The target is a thiol-disulfide oxidoreductase from Pseudomonadota.

Target sequence: MIKVFYDGKCGICSKEINHYKKIAAKDIFAWIDITEVDGSVLNNENLDKIECLRMLHVKDIDNNLYKGIDAFILIWKQLPKWKILARLVNLPVIYSIFKILYNLFAKYRFKQIKYCNTDE

Starting nanobody, numbered sequentially along the chain: QVQLVESGGGLVRTGGSLRLSCAASGSFSGATRFKWYRQAPGLQREWIATIRPYESNKYASSVEGRFTGSRENEETVYLYLNNLEPEDTAVYYCEVWILVTDETYWGQGTQVTVSS

Predicted structure:
Amino acid sequence: MIKVFYDGKCGICSKEINHYKKIAAKDIFAWIDITEVDGSVLNNENLDKIECLRMLHVKDIDNNLYKGIDAFILIWKQLPKWKILARLVNLPVIYSIFKILYNLFAKYRFKQIKYCNTDE
Amino acid sequence: QVQLVESGGGLVRTGGSLRLSCAASGSFSGATRFKWYRQAPGLQREWIATIRPYESNKYASSVEGRFTGSRENEETVYLYLNNLEPEDTAVYYCEVWILVTDETYWGQGTQVTVSS
Repeated sequence: MIKVFYDGKCGICSKEINHYKKIAAKDIFAWIDITEVDGSVLNNENLDKIECLRMLHVKDIDNNLYKGIDAFILIWKQLPKWKILARLVNLPVIYSIFKILYNLFAKYRFKQIKYCNTDE
Repeated sequence: QVQLVESGGGLVRTGGSLRLSCAASGSFSGATRFKWYRQAPGLQREWIATIRPYESNKYASSVEGRFTGSRENEETVYLYLNNLEPEDTAVYYCEVWILVTDETYWGQGTQVTVSS
């Protein structure tokens, strides 16, 4: 199965992942909420929790790791209708725009998480 | 259309070093995974290294410690061949897999000959 390591406490991220869960065929993906699993789960995957909070991490069926926009592309290729978006990002300009926008969103979102934790 | 070209092969003496290059050209984007193979005369093609976009490289036990892969970008990788032995004489092939298109391409190979 393709393993998706996502932040279940991120409101926007949760809504998007829940949409993917709904439309994905059964047994294609393992959805792993990194905020709810034991730390040994991430260690066994050779993953760092803070890095998984910074951006999406996905492992394919051969256990190869992909991050950020490349992780989303791997998911989209397995989803009906979203395959078209995956094909469009083959254009270098479109890929670069998506990569920049996602990296900015991920950076801003991660700052918000740190501020909330610090204020508590 | 993606074209994959290996280069950097040649004749070296035992104990010598070479740097092989593998360059993909054409219209594509996104993550790539490169693999290096070699094929000595009369033998089957042997996997020797995998260069992954977000993880450390993997090596066959026959070359681990002597060969080092590196990635310049999503289009170009290198394989550094050190402490070469006559048994390393082979045609070295590169393979690229492209995440976005799920396509695999092979190069033509580059000859490495190690003399005693």

All structures and binding outcomes here are computed predictions, not measurements.

The first trial makes G30S/R33Y/L99I in the nanobody. G30 grazes target D70 and Y95, while R33 forms a salt bridge with target D60 and a hydrogen bond with Y66. L99 packs against target Y66, D70, I73 and L74, and its backbone hydrogen-bonds to K77. True or false: the variant is predicted to bind less tightly than its parent, the best design so far.

True, far less tightly. No reliable pose emerges, and the three mutations' effects cannot be separated.

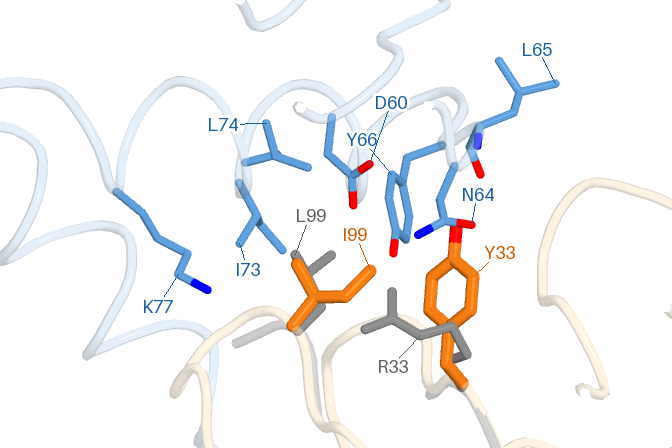
L99I and R33Y overlaid on the parent's pose near target D60, Y66, I73 and L74, with old side chains gray, new ones orange and target residues blue. In every panel, a dashed line is a polar contact in that particular model; some don't hold up in repeat predictions, and the text doesn't count them.

G30I alone replaces the CDR1 glycine that skims target D70 and Y95. What is the predicted consequence for binding?

Plainly reduced binding. I30 packs against target Y95, but binder S29 loses its hydrogen bonds to the backbone of target V89 and N90, and binder A31 leaves target Y66. A branched side chain probably displaces a loop that relies on glycine's smallness or flexibility.

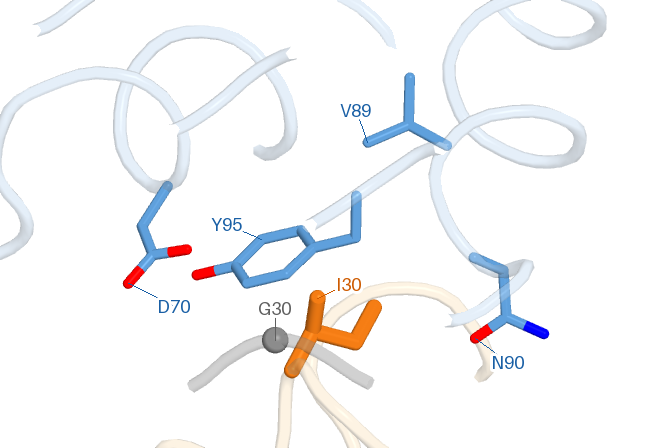
G30I with target D70, V89, N90 and Y95.

Binder Y54, in CDR2, lies against target L65, Y66, K67 and D70 and hydrogen-bonds to D70. Does Y54K improve predicted recognition?

No, it worsens greatly, and the model cannot place the binder with confidence. Lysine might pair with an aspartate, but it probably cannot replace the broad packing surface of a ring.

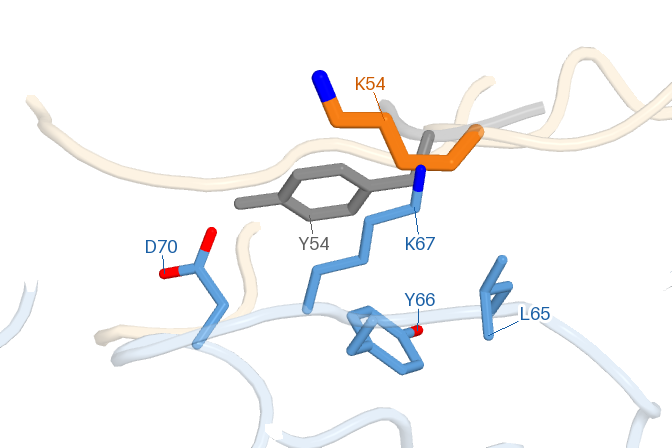
Y54K with target L65, Y66, K67 and D70.

Suppose someone swaps in S29M/R33Y/D102Y. Binder S29 hydrogen-bonds to the backbone of target V89 and N90 and rests on Y95, R33 engages target D60 and Y66, and D102 brushes target K77. Would that be a predicted upgrade?

No, a large downgrade, with no dependable pose. Methionine lacks serine's hydroxyl and tyrosine lacks arginine's charge, but no single mutation can be blamed.

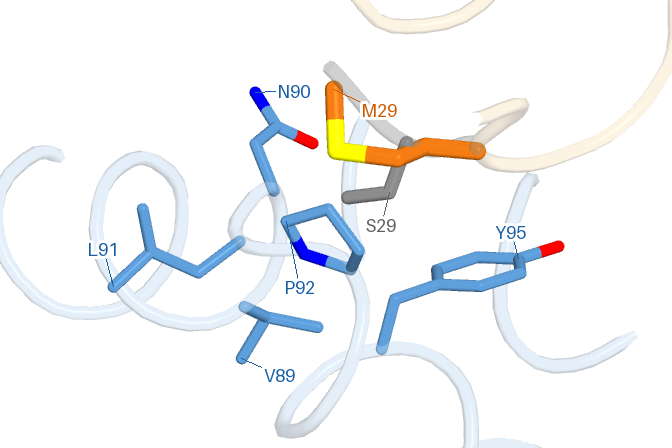
S29M with target V89, N90, P92 and Y95.

In S27G/G30Y/Y54R, binder S27 only skirts target N90 and P92, G30 skims D70 and Y95, and Y54 covers L65 to K67 and bonds to D70. True or false: predicted binding is weaker than the parent's.

True, much weaker, and the pose is uncertain. Positions 30 and 54 have each been sensitive alone, so either could account for this.

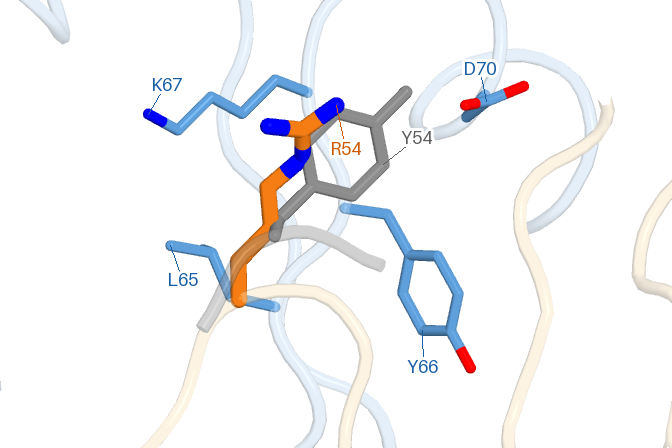
Y54R with target L65, Y66, K67 and D70.

A31Y/R33T/D102W changes binder A31, which packs on target Y66 and D70, along with R33, the partner of target D60 and Y66, and D102, at the fringe of target K77. How would you summarise the predicted effect?

Enhanced binding, and this variant becomes the parent. Y31 keeps alanine's contacts and adds a hydrogen bond to the target's L65 backbone. W102 packs against target L74 and K77, plausibly because its large ring suits leucine and the hydrocarbon stem of lysine. T33 makes no lasting contact, so the salt bridge is dispensable in this combination.

Elsewhere, binder R52 gains a hydrogen bond to target N64, and binder V100 gains a backbone bond to target K77 and packing on Y95. Binder S29 loses its hydrogen bonds, and P53 leaves target Y66. This trial alone cannot apportion the credit.

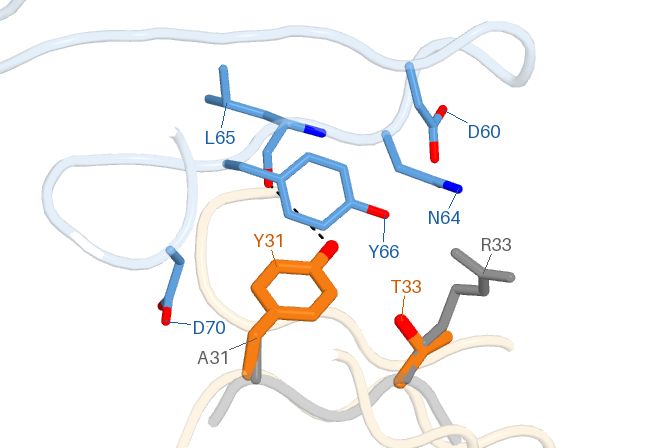
A31Y and R33T with target D60, L65, Y66 and D70.

In the new parent, F28 grazes target P92, Y54 still covers target L65 to K67 and bonds to D70, and V100 packs on target V89, N90 and Y95 while its backbone bonds to K77. Does F28M/Y54F/V100P confer better predicted recognition?

No, far worse, with no convincing pose. Phenylalanine lacks the hydroxyl for D70, and proline restricts the CDR3 backbone. Either might be responsible, though neither is tested alone.

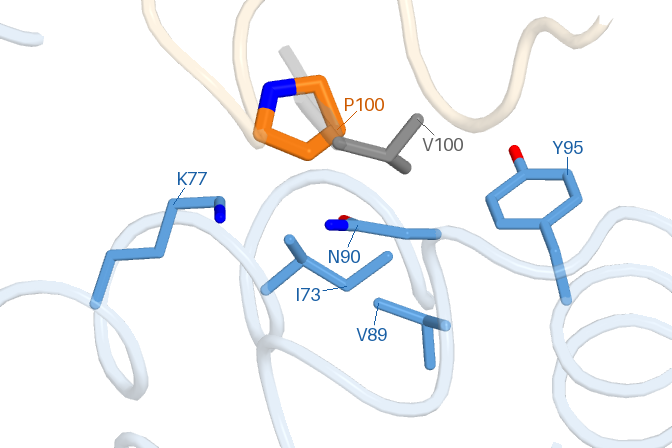
V100P overlaid on the parent's pose near target K77, V89, N90 and Y95.

Binder R52 hydrogen-bonds to target N64, L99 sits against target Y66, D70, I73 and L74, and T101 just reaches target N90. Would swapping in R52W/L99V/T101I be an upgrade for predicted binding?

No, a steep downgrade, and no pose can be trusted. Valine may be too short for leucine's site, or tryptophan may fit poorly beside N64, but the causes are entangled.

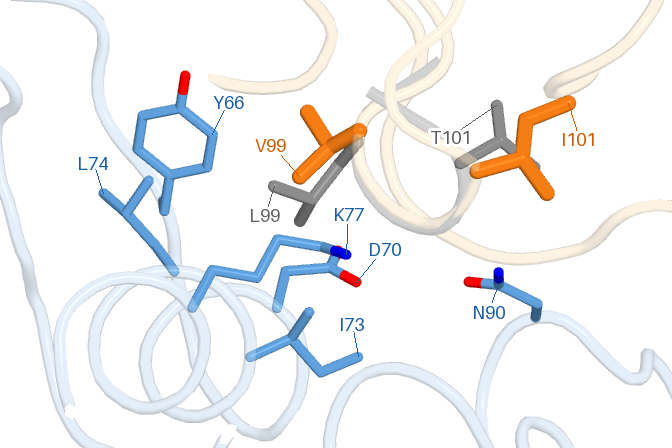
L99V and T101I overlaid on the parent's pose near target Y66, I73, L74 and N90.

Y31A restores alanine in place of the binder tyrosine that packs on target Y66 and D70 and bonds to the L65 backbone. True or false: the variant is predicted to bind less tightly.

False; predicted binding is roughly equal, and the parent keeps Y31. A31 retains only the contact with target D70, while binder Y54 gains packing there. The earlier improvement therefore probably owes more to R33T, D102W or both than to Y31.

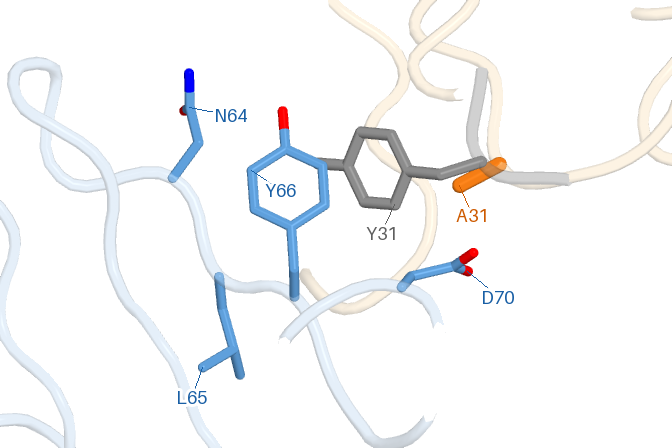
Y31A with target L65, Y66 and D70.

G30I is now tried in this parent, where the glycine still lies at the edge of target D70 and Y95. What happens to predicted binding?

It is sharply reduced, and this time the binder finds no reliable pose. The same mutation hurts in two backgrounds, strengthening the inference that CDR1 needs little bulk or a flexible backbone here.

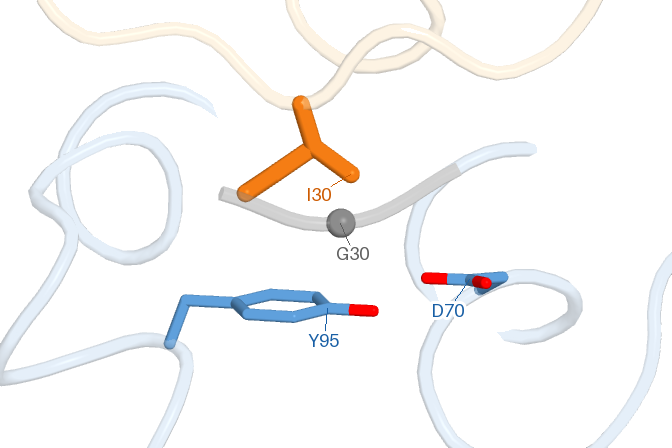
G30I with target D70 and Y95.

Y54V/V100I/T101V alters binder Y54, which contacts target L65 to K67 and D70; V100, which contacts K77, V89, N90 and Y95; and T101, which brushes N90. Does predicted recognition improve?

No, it worsens greatly. V54 reaches only target L65, and neighbouring binder E55 loses its packing on target N64 and its bond to the L65 backbone. I100 keeps valine's contacts except target V89, and V101 packs on N90. The loosening of CDR2 suggests Y54V is the main cause, though it is not isolated.

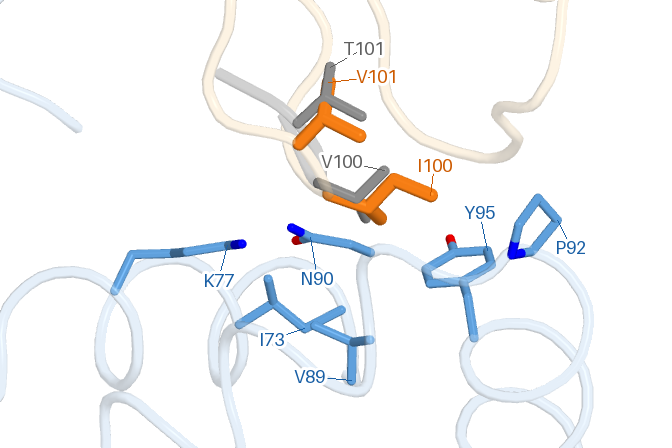
V100I and T101V with target K77, V89, N90 and Y95.

Suppose L99R replaces the CDR3 leucine nestled against target Y66, D70, I73 and L74. Is that a predicted upgrade?

No, a large downgrade, leaving the pose unresolved. Although target D70 offers an opposite charge, the site is largely hydrophobic and probably suits a compact nonpolar side chain better than a long charged one.

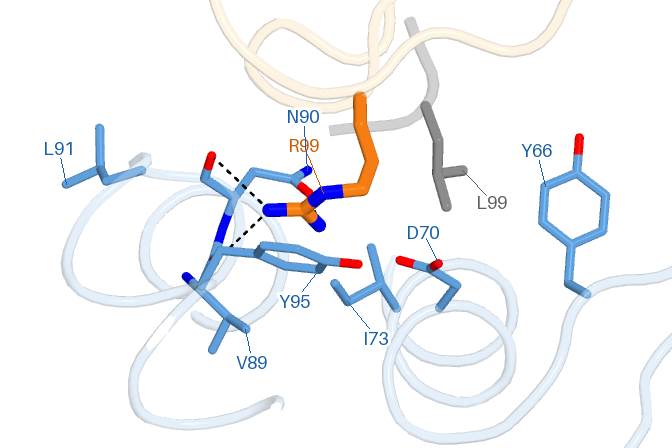
L99R with target Y66, D70, I73 and Y95.

Binder Y31 contacts target L65, Y66 and D70, P53 has no consistent partner, and W102 lies on target L74 and K77. True or false: Y31A/P53R/W102D is predicted to bind less tightly than the parent.

True, far less tightly, even though R53 forms a salt bridge with target D70 and binder L99 regains its backbone bond to K77. A31 packs on target Y66 and D70, D102 hardly reaches K77, and binder R52 loses its bond to target N64. Since Y31A alone changes little, the likely causes are the lost tryptophan packing, the loss of proline's rigidity in CDR2, or both.

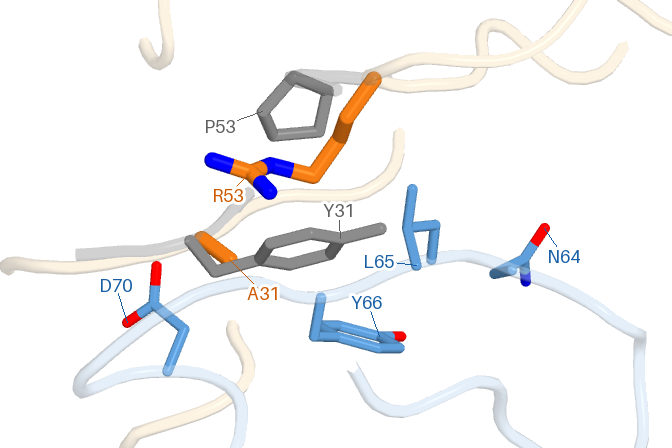
Y31A and P53R with target N64, L65, Y66 and D70.

G30L/Y31L/L99R replaces the binder glycine near target D70 and Y95, the tyrosine on target L65, Y66 and D70, and the leucine on target Y66, D70, I73 and L74. Summarise the predicted consequence for binding.

Greatly reduced binding, without a credible pose. L99R is damaging by itself and bulk at position 30 has been costly, so little can be learned about Y31L.

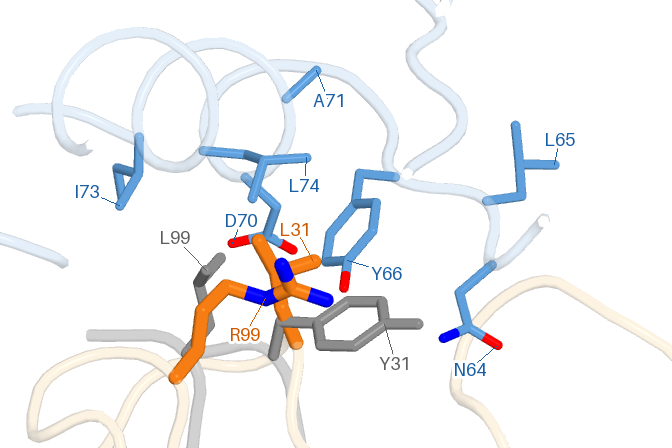
L99R and Y31L overlaid on the parent's pose near target Y66, D70, I73 and L74.

Binder T101, in CDR3, makes only glancing contact with target N90. Does T101L confer improved predicted recognition?

Yes, recognition improves, and L101 is carried into the new parent. The leucine packs against target N90, probably because its longer side chain covers surface that threonine scarcely reaches. Isoleucine and valine appeared here only alongside other mutations, so their own worth is unknown.

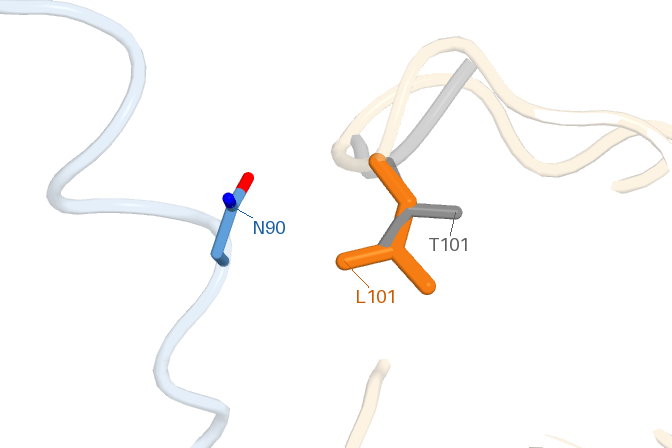
T101L with target N90.

Suppose this parent receives F28S/G30S/Y54M. Binder F28 skims target N90 and P92, G30 skims D70 and Y95, and Y54 packs on L65 to K67 and bonds to D70. Would that be a predicted upgrade?

No, a severe downgrade, with no trustworthy pose. Methionine supplies neither tyrosine's ring nor its hydroxyl, though the CDR1 mutations may also contribute.

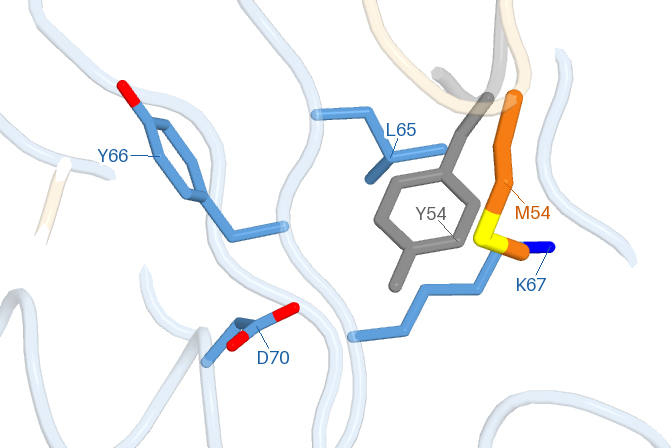
Y54M overlaid on the parent's pose near target L65, Y66, K67 and D70.

In S29D/Y54F/L99Y, binder S29 rests on target P92 and Y95, Y54 contacts target L65 to K67 and D70, and L99 packs on target Y66, D70, I73 and L74. True or false: predicted binding falls below the parent's.

True, far below, and the pose is again undetermined. A charge beside nonpolar surface, a missing hydroxyl and possible crowding at position 99 are all plausible causes.

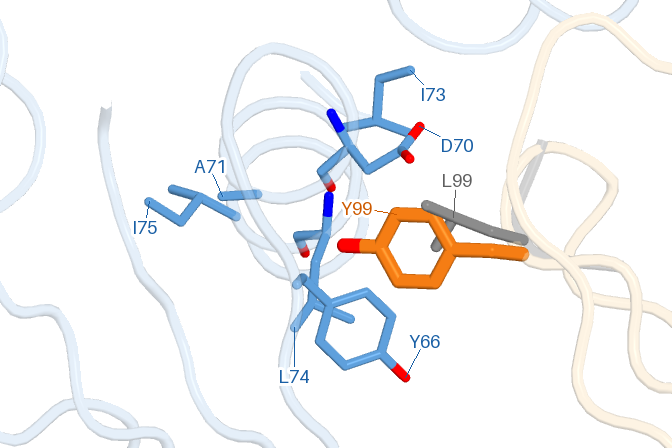
L99Y overlaid on the parent's pose near target Y66, D70, I73 and L74.

The best design overall carries A31Y/R33T/T101L/D102W. It has a confidently modelled interface and is predicted to bind better than the starting nanobody.

Final sequence: QVQLVESGGGLVRTGGSLRLSCAASGSFSGYTTFKWYRQAPGLQREWIATIRPYESNKYASSVEGRFTGSRENEETVYLYLNNLEPEDTAVYYCEVWILVLWETYWGQGTQVTVSS

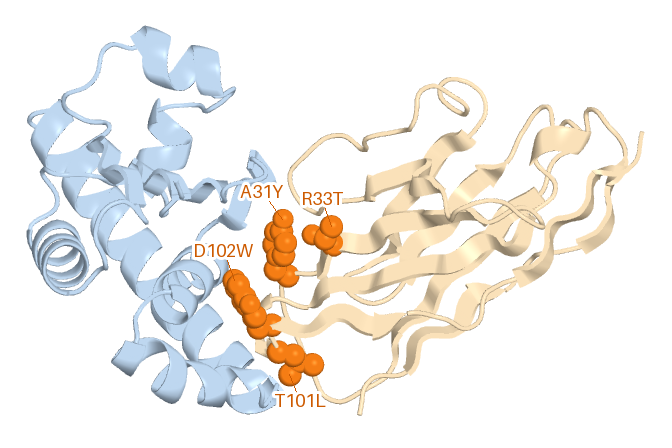
The final complex, with the target pale blue, the binder pale orange and side chains that differ from the start as orange spheres.

Against this target, the predictions favor a binder that grips the strand from N64 to K67 with CDR2 and covers the neighbouring helices with a hydrophobic CDR3. Along the strand, they favor tyrosine at binder position 54, with its ring on target L65 to K67 and its hydroxyl available to D70, supported by hydrogen bonds from binder R52 and E55. Binder W97 adds packing on target Y66.

On the helices, they favor binder L99 against target I73 and L74, V100 against V89, N90 and Y95, L101 against N90, and probably W102 over L74 and K77. In CDR1 they favor keeping G30, while position 31 accepts tyrosine or alanine and the salt bridge from position 33 can be given up. They disfavor bulk at position 30 and trading the packing of Y54 or L99 for a positive charge, however inviting target D70 looks.